Student: The target is L-xylulose reductase from Caenorhabditis elegans, with this sequence: MPANYDFTDKRILVTGASQGIGKEICLSLAKAGAQVIAFARNEANLLSLVKETTSLRYTIIPIVGDVSANEEVLFKLIVPHFPIHGLVNNAGIATNHAIGQITQQSIDRTFAVNVRGPILIAQLVARNFVDRQIKGSIVNISSQAAIRPLDNHTVYCASKAALDMVTRCLANELGSQNIRVNSVNPTVVMTDMGRDNWSDPDKKKKMLDRMPIKRFAEVDEVVNAVLFLLSDNASMTTGSTLPVDGGFSNN

The starting design is a 68-residue minibinder: MSLYDRVVREAAERKRRALARADAGDFDNPEVRELARMLFGPGALADEEARREFIRKLRARLAELEAR

Structure prediction before any mutation:
Amino acid sequence: MPANYDFTDKRILVTGASQGIGKEICLSLAKAGAQVIAFARNEANLLSLVKETTSLRYTIIPIVGDVSANEEVLFKLIVPHFPIHGLVNNAGIATNHAIGQITQQSIDRTFAVNVRGPILIAQLVARNFVDRQIKGSIVNISSQAAIRPLDNHTVYCASKAALDMVTRCLANELGSQNIRVNSVNPTVVMTDMGRDNWSDPDKKKKMLDRMPIKRFAEVDEVVNAVLFLLSDNASMTTGSTLPVDGGFSNN
Amino acid sequence: MSLYDRVVREAAERKRRALARADAGDFDNPEVRELARMLFGPGALADEEARREFIRKLRARLAELEAR
């Protein structure tokens, strides 16, 4: 279970909200009293999330959209939900192409989702913080791949390294206005997809051999880091890139 | 006028119109129904208590959006 945080009266925007880590962030925030704005492409998954949480009296409001949309579309989707008190940039795509197989289209798509979307949404939400004197927090879900290379992940690694630099730049620019910006850098996380993608014993062993903690993270271990960084308990933490990777990126 | 300023103004104007309609008891207005669903979810106008809460919440949201 995540630490006992109170997000009562906080409206938190979460992208990539309909499955995996994003879904669990939404559930944990709502359980902690937040009004969650759940932004994702998959309408059916979002509506299912809203429906299954209605009886729990959680407040989860869906936005169906793509973080790679143009600026005006993003603004029109998000601005009606102001004021927003926190942002989790979790939407992302992983691309697996060896050198020689990388396409222009995969580069453009990966950067539009993993970098441009987070920048535009963070800029919009930060302006809302400044205009309304909100002591806001932005958490970018990055990856250990921002720090330590993964085979066949050149574009993905580059995009997450860029996202970490966005974190550091925004933290520097916004800190004087009591706005914090941090990244969480997981490695393999035991979502349904993570279990499937890492079921090969040899692939798993190669990864785990570099990790001081000899297991992959559970979803709630990443969620706990996100809630901490969103919370007032992290009031002196900004510009950080926090590995939640069992020590993988240290080796 | 920047894109940000225009979109904020339009969002505020939309809320003002919906609030005026709701204050007059017109909860069948399509704009009121769409805004209620968008901001507060299905069932936001389901009964008299929900409608009163919608007015209260929408008024608060409009004030927050217009504050600087």

Where does it sit?

Tutor: On a mostly helical surface, where the target's nonpolar F75, V79, P80, F82, P83 and L124 lie among charged residues such as R11, E72, K76, R127, D131 and R132. Every structure and binding outcome here is computed, not measured.

Student: The binder's Y4 rests on target F82, L124 and R127 and hydrogen-bonds to D131 and R132, while its E64 touches target P83. Which direction does binding move with Y4H/E64H?

Tutor: Downward, by prediction. H4 contacts only target R127, while H64 keeps P83 and adds a backbone hydrogen bond with R132. The smaller ring at position 4 may cost packing, but either mutation could be responsible.

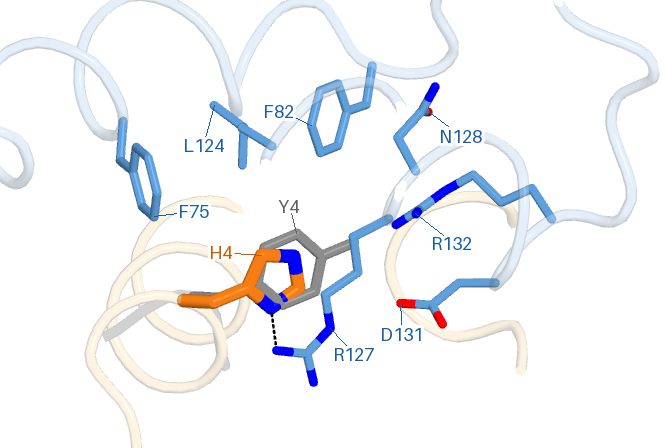
Y4H, with the old side chain gray, the new one orange, and target residues including F82, L124 and R127 blue. Dashes in these pictures mark polar contacts in a single prediction; the text goes by what most predictions agree on, which may be fewer bonds.

Student: Binder G41, in a loop, grazes target I61, and E64 lies against target P83. Can the G41N/E64Q variant out-bind the starting design?

Tutor: No, the prediction is about a tie, so neither mutation stays. N41 touches target T59 and hydrogen-bonds to the backbone of Y58. Q64 keeps target P83 and adds a backbone hydrogen bond with R132. New polar contacts may only repay the cost of displacing water.

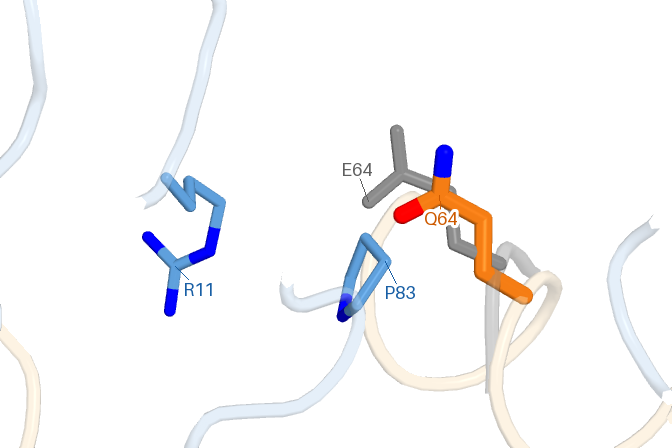
E64Q beside target R11 and P83.

Student: Binder L3 lies against target E71, E72 and F75, and Y4 against target F82, L124 and R127. Say what L3D/Y4F does to the interaction.

Tutor: It loosens the predicted interaction greatly, leaving no reliable placement from which to read contacts. Aspartate could be repelled by the target's E71 and E72, and phenylalanine lacks tyrosine's hydrogen-bonding hydroxyl, but their effects can't be separated.

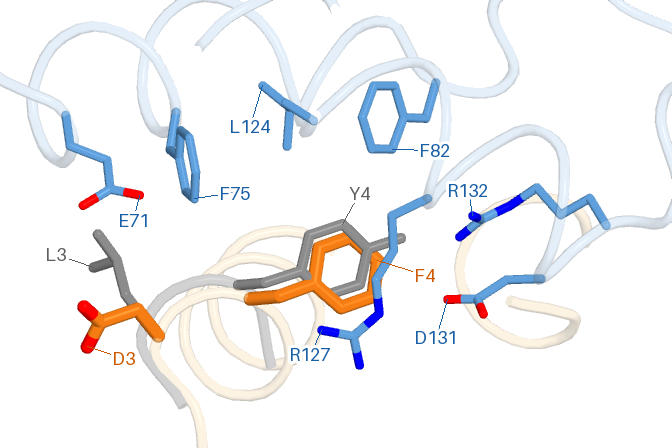
L3D/Y4F laid onto the earlier design's pose, near target E71, F75, F82 and D131.

Student: Y4Q/L39W replaces that same tyrosine and binder L39, which touches target P80. Should I expect it to leave binding intact, or change it?

Tutor: Expect a change, much for the worse. The binder's position becomes uncertain. Glutamine may pack poorly, or tryptophan may be too bulky beside target P80.

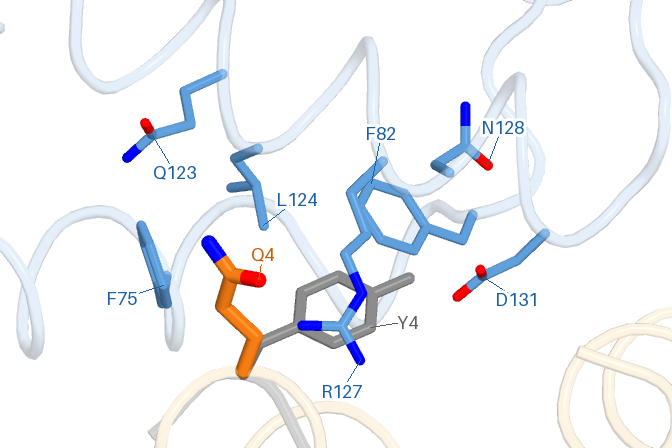
Y4Q laid onto the earlier design's pose, near target F82, L124 and R127.

Student: In the binder's first helix, V7 meets target F75, K76 and V79, and K15 hydrogen-bonds to the backbone of target P80. V7L/K15M: keep or toss?

Tutor: Keep; predicted binding improves, making this the best design so far and the base for further mutations. L7 has valine's partners, M15 packs against target P80, and binder Y4 and V8 gain target N128 and F82, respectively. Fuller nonpolar packing probably helps, though neither mutation can be credited alone.

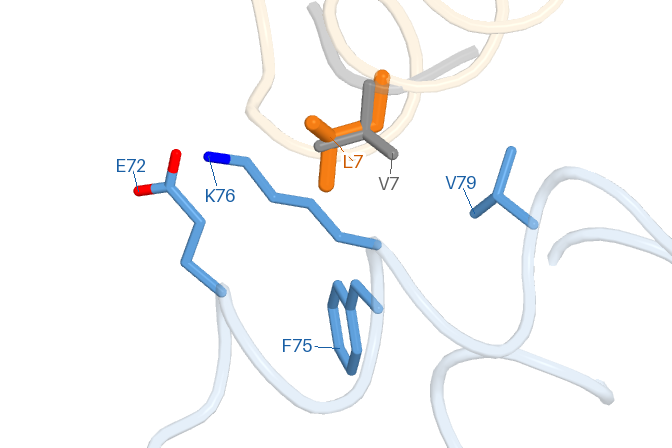
V7L beside target F75, K76 and V79.

Student: Binder V8 now touches target V79 and F82, and L39 still meets target P80. Which way does binding move with V8A/L39M?

Tutor: Downward, in the prediction. M39 retains P80, but A8 only brushes V79, and binder Y4 loses target N128 and its hydrogen bond to D131. Thinner packing may contribute, as may methionine's different shape.

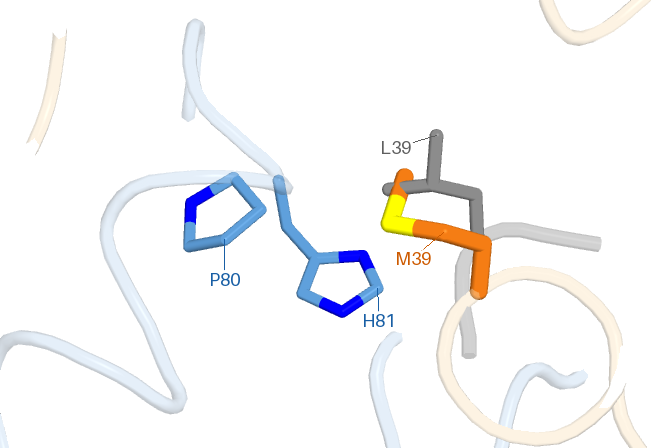
L39M beside target P80 and H81.

Student: Binder R61 sits against the like-charged target R11 and hydrogen-bonds to P80's backbone. Binder E64 now forms a salt bridge with R11, besides contacting target P83 and R132. Can R61E/E64G out-bind the best design so far?

Tutor: No, it is predicted to fall far short. E61 touches P83 and pairs with R132, but G64 has no stable contact, and the binder shifts, its V8 leaving target V79. Losing E64's contacts, or putting flexible glycine in a helix, may outweigh any relief from repulsion.

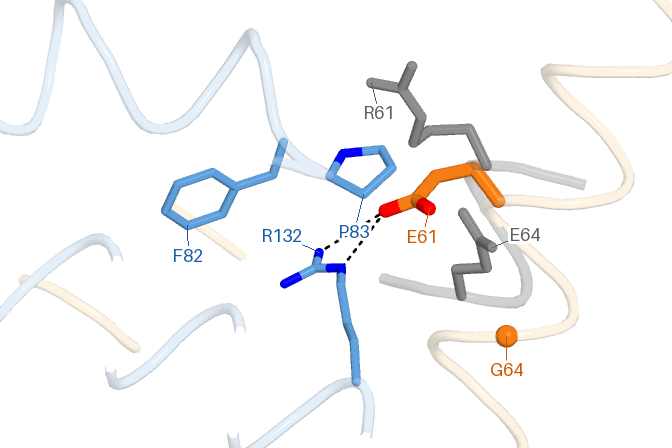
R61E/E64G near target F82, P83 and R132, with the old binder laid onto the new pose.

Student: Binder Y4 contacts target F82, L124, R127, N128 and D131, while V8 covers target V79 and F82. Say what Y4E/V8A does to the interaction.

Tutor: Nothing notable; the modelled interaction holds, and the variant isn't adopted. E4 lies against target F75 and L124, while A8 hardly reaches V79. The contacts don't explain the tie, but tyrosine is evidently not indispensable.

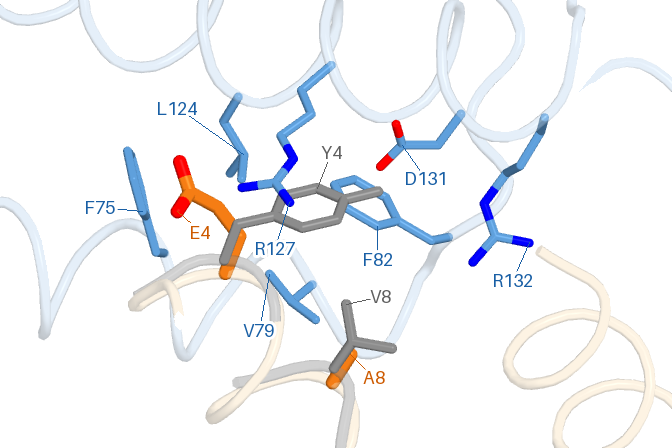
Y4E/V8A among target F75, V79, F82, L124 and R127.

Student: Binder M38 touches target P80, and the binder's terminal R68 pairs with target D131 near the like-charged R127. Should I expect M38W/R68Y to preserve binding, or change it?

Tutor: Expect a change for the worse. W38 spreads over target K76, L77 and P80, and Y68 rests on target D131 and R132. The salt bridge is gone, as is binder Y4's contact with N128, and the added bulk perhaps fails to compensate.

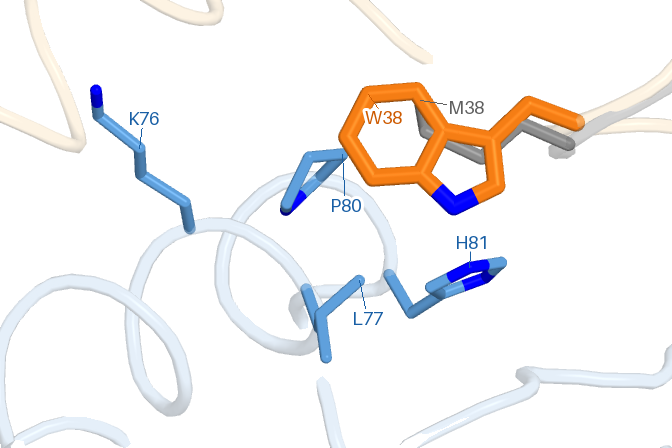
M38W beside target K76, L77 and P80.

Student: Y4Q/G41A changes the binder tyrosine on target F82 and L124, and the loop glycine skimming target I61 and P62. Keep or toss?

Tutor: Toss; predicted binding worsens sharply, and no trustworthy arrangement emerges. Both variants containing Y4Q fare this way, casting suspicion on glutamine without isolating it. Why glutamate is tolerated there is unclear, though its charge might suit the nearby target arginines.

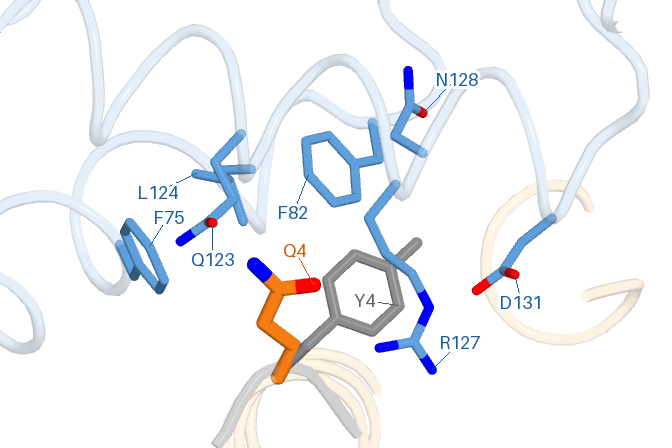
Y4Q superimposed on the earlier design's pose, with target F82, L124, N128 and D131.

Student: Binder E64 pairs with target R11 and touches P83, and both it and binder A67 make backbone hydrogen bonds with target R132. Which direction does binding move with E64K/A67G?

Tutor: Downward, as computed. K64 keeps only P83, and G67 makes no lasting contact. A positive charge near target R11 plausibly hurts, though the glycine may also loosen the binder's end.

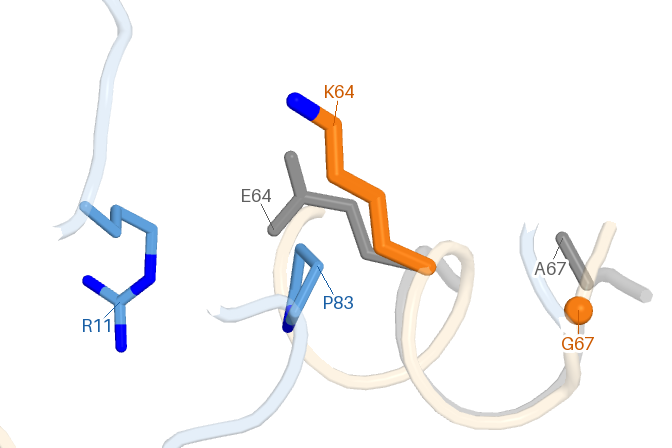
E64K/A67G with target R11 and P83.

Student: Binder L7 sits on target F75, K76 and V79, and M15 on target P80. Can L7E/M15F out-bind the best design so far?

Tutor: No, it roughly ties in the prediction, so L7 and M15 stay. F15 keeps P80, and E7 keeps leucine's partners. Both E7 and binder E10 form salt bridges with target K76, perhaps offsetting repulsion from target E72 and binder V8's lost contact with F82.

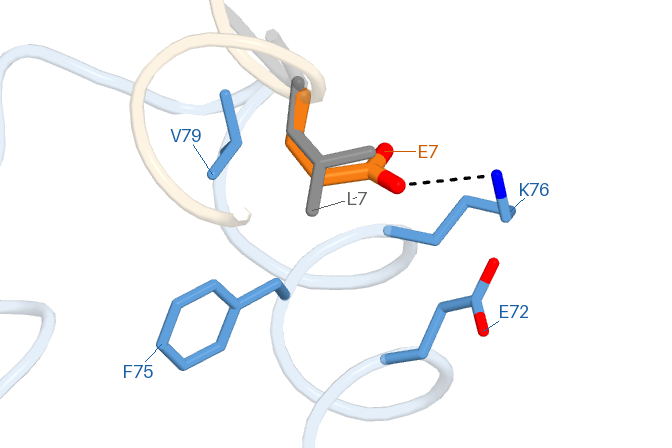
L7E among target E72, F75, K76 and V79.

Student: Binder L3 leans on target E71, E72 and F75, and L39 on target P80. Say what L3V/L39K does to the interaction.

Tutor: It loosens the predicted interaction severely, and the binder can't be placed with confidence. Valine may be too short to reach F75, or lysine's charge may be costly beside the nonpolar P80.

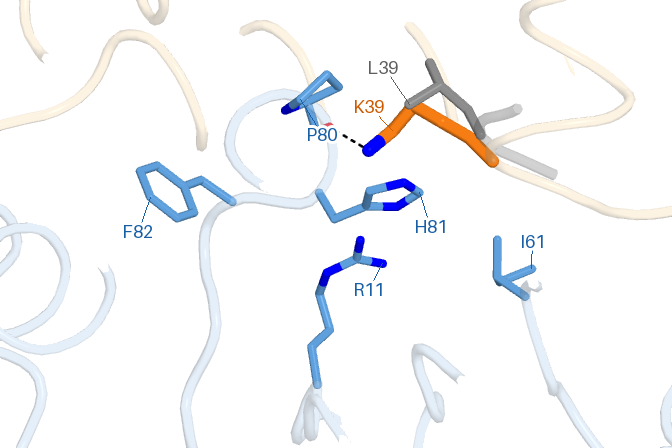
L39K near target R11, P80 and H81.

Student: Binder M15 touches target P80, and E64 meets target R11, P83 and R132. Should I expect M15I/E64Y to leave binding intact, or change it?

Tutor: Change it, for the worse, the prediction says. Y64 gains target F82 and a hydrogen bond to N128, but gives up the R11 salt bridge. I15 loses P80, and binder V8 loses F82. Those losses seem to outweigh the tyrosine's wider reach.

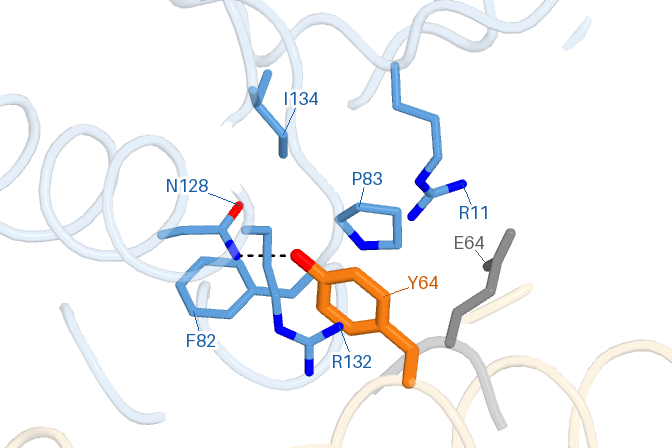
E64Y among target R11, F82, P83, N128 and R132.

Student: Binder V8 rests on target V79 and F82, while L35, in the binder's second helix, has no consistent target contact. V8I/L35V: keep or toss, binding-wise?

Tutor: Keep; predicted binding improves. I8 meets the same V79 and F82, and V35 also makes no consistent contact. Isoleucine may fill that nonpolar patch better, though an indirect effect of L35V can't be excluded.

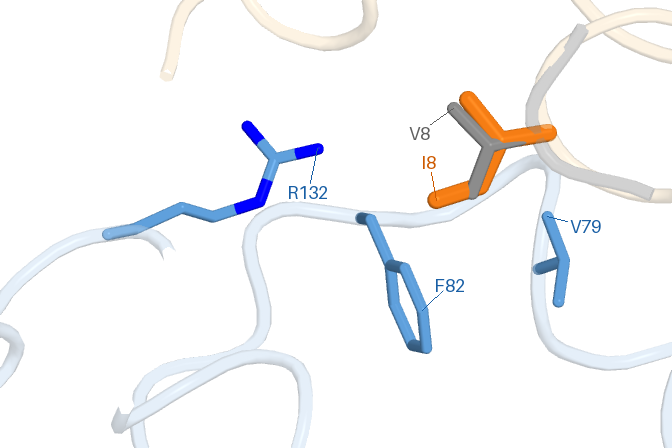
V8I beside target V79, F82 and R132.

Student: Which design is best overall?

Tutor: The one carrying V7L/I8's neighboring pair of larger side chains along with M15 and V35, that is, V7L/V8I/K15M/L35V. It has a confidently modelled interface and is predicted to bind better than the start: MSLYDRLIREAAERMRRALARADAGDFDNPEVREVARMLFGPGALADEEARREFIRKLRARLAELEAR

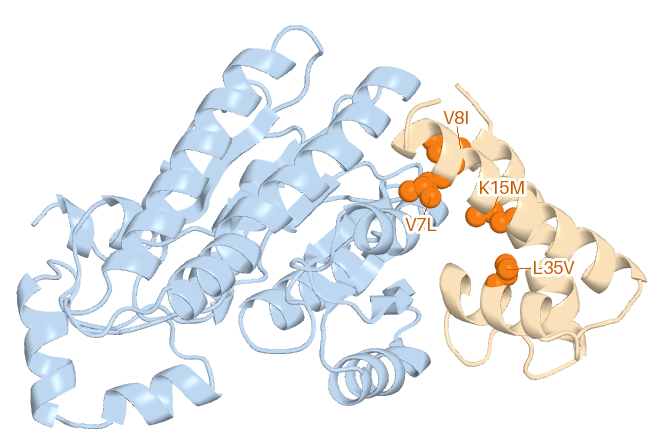
The final complex, with the target pale blue, the binder pale orange and side chains that differ from the start as orange spheres.

Student: So what does this target want from a binder?

Tutor: The predictions favor medium-sized nonpolar side chains over the target's F75, V79, P80 and F82: binder L3, L7, I8 and M15 on the first helix, with M38 and L39 on the second. Binder Y4 combines packing with a hydrogen bond to target D131. Around these, binder D5, R6, R37 and E64 pair with target R127, E72, E43 and R11, respectively, though of those four only E64 is varied.

Because mutations come in pairs, advice on single positions is tentative. Glutamate at binder position 4 or 7, phenylalanine at 15 and glutamine at 64 each appear in a tie. The predictions disfavor variants that replace L3 or L39, put glutamine at 4, or put glycine or lysine at 64. They also discourage adding aromatic bulk at 38 or 64 merely to touch more of the target.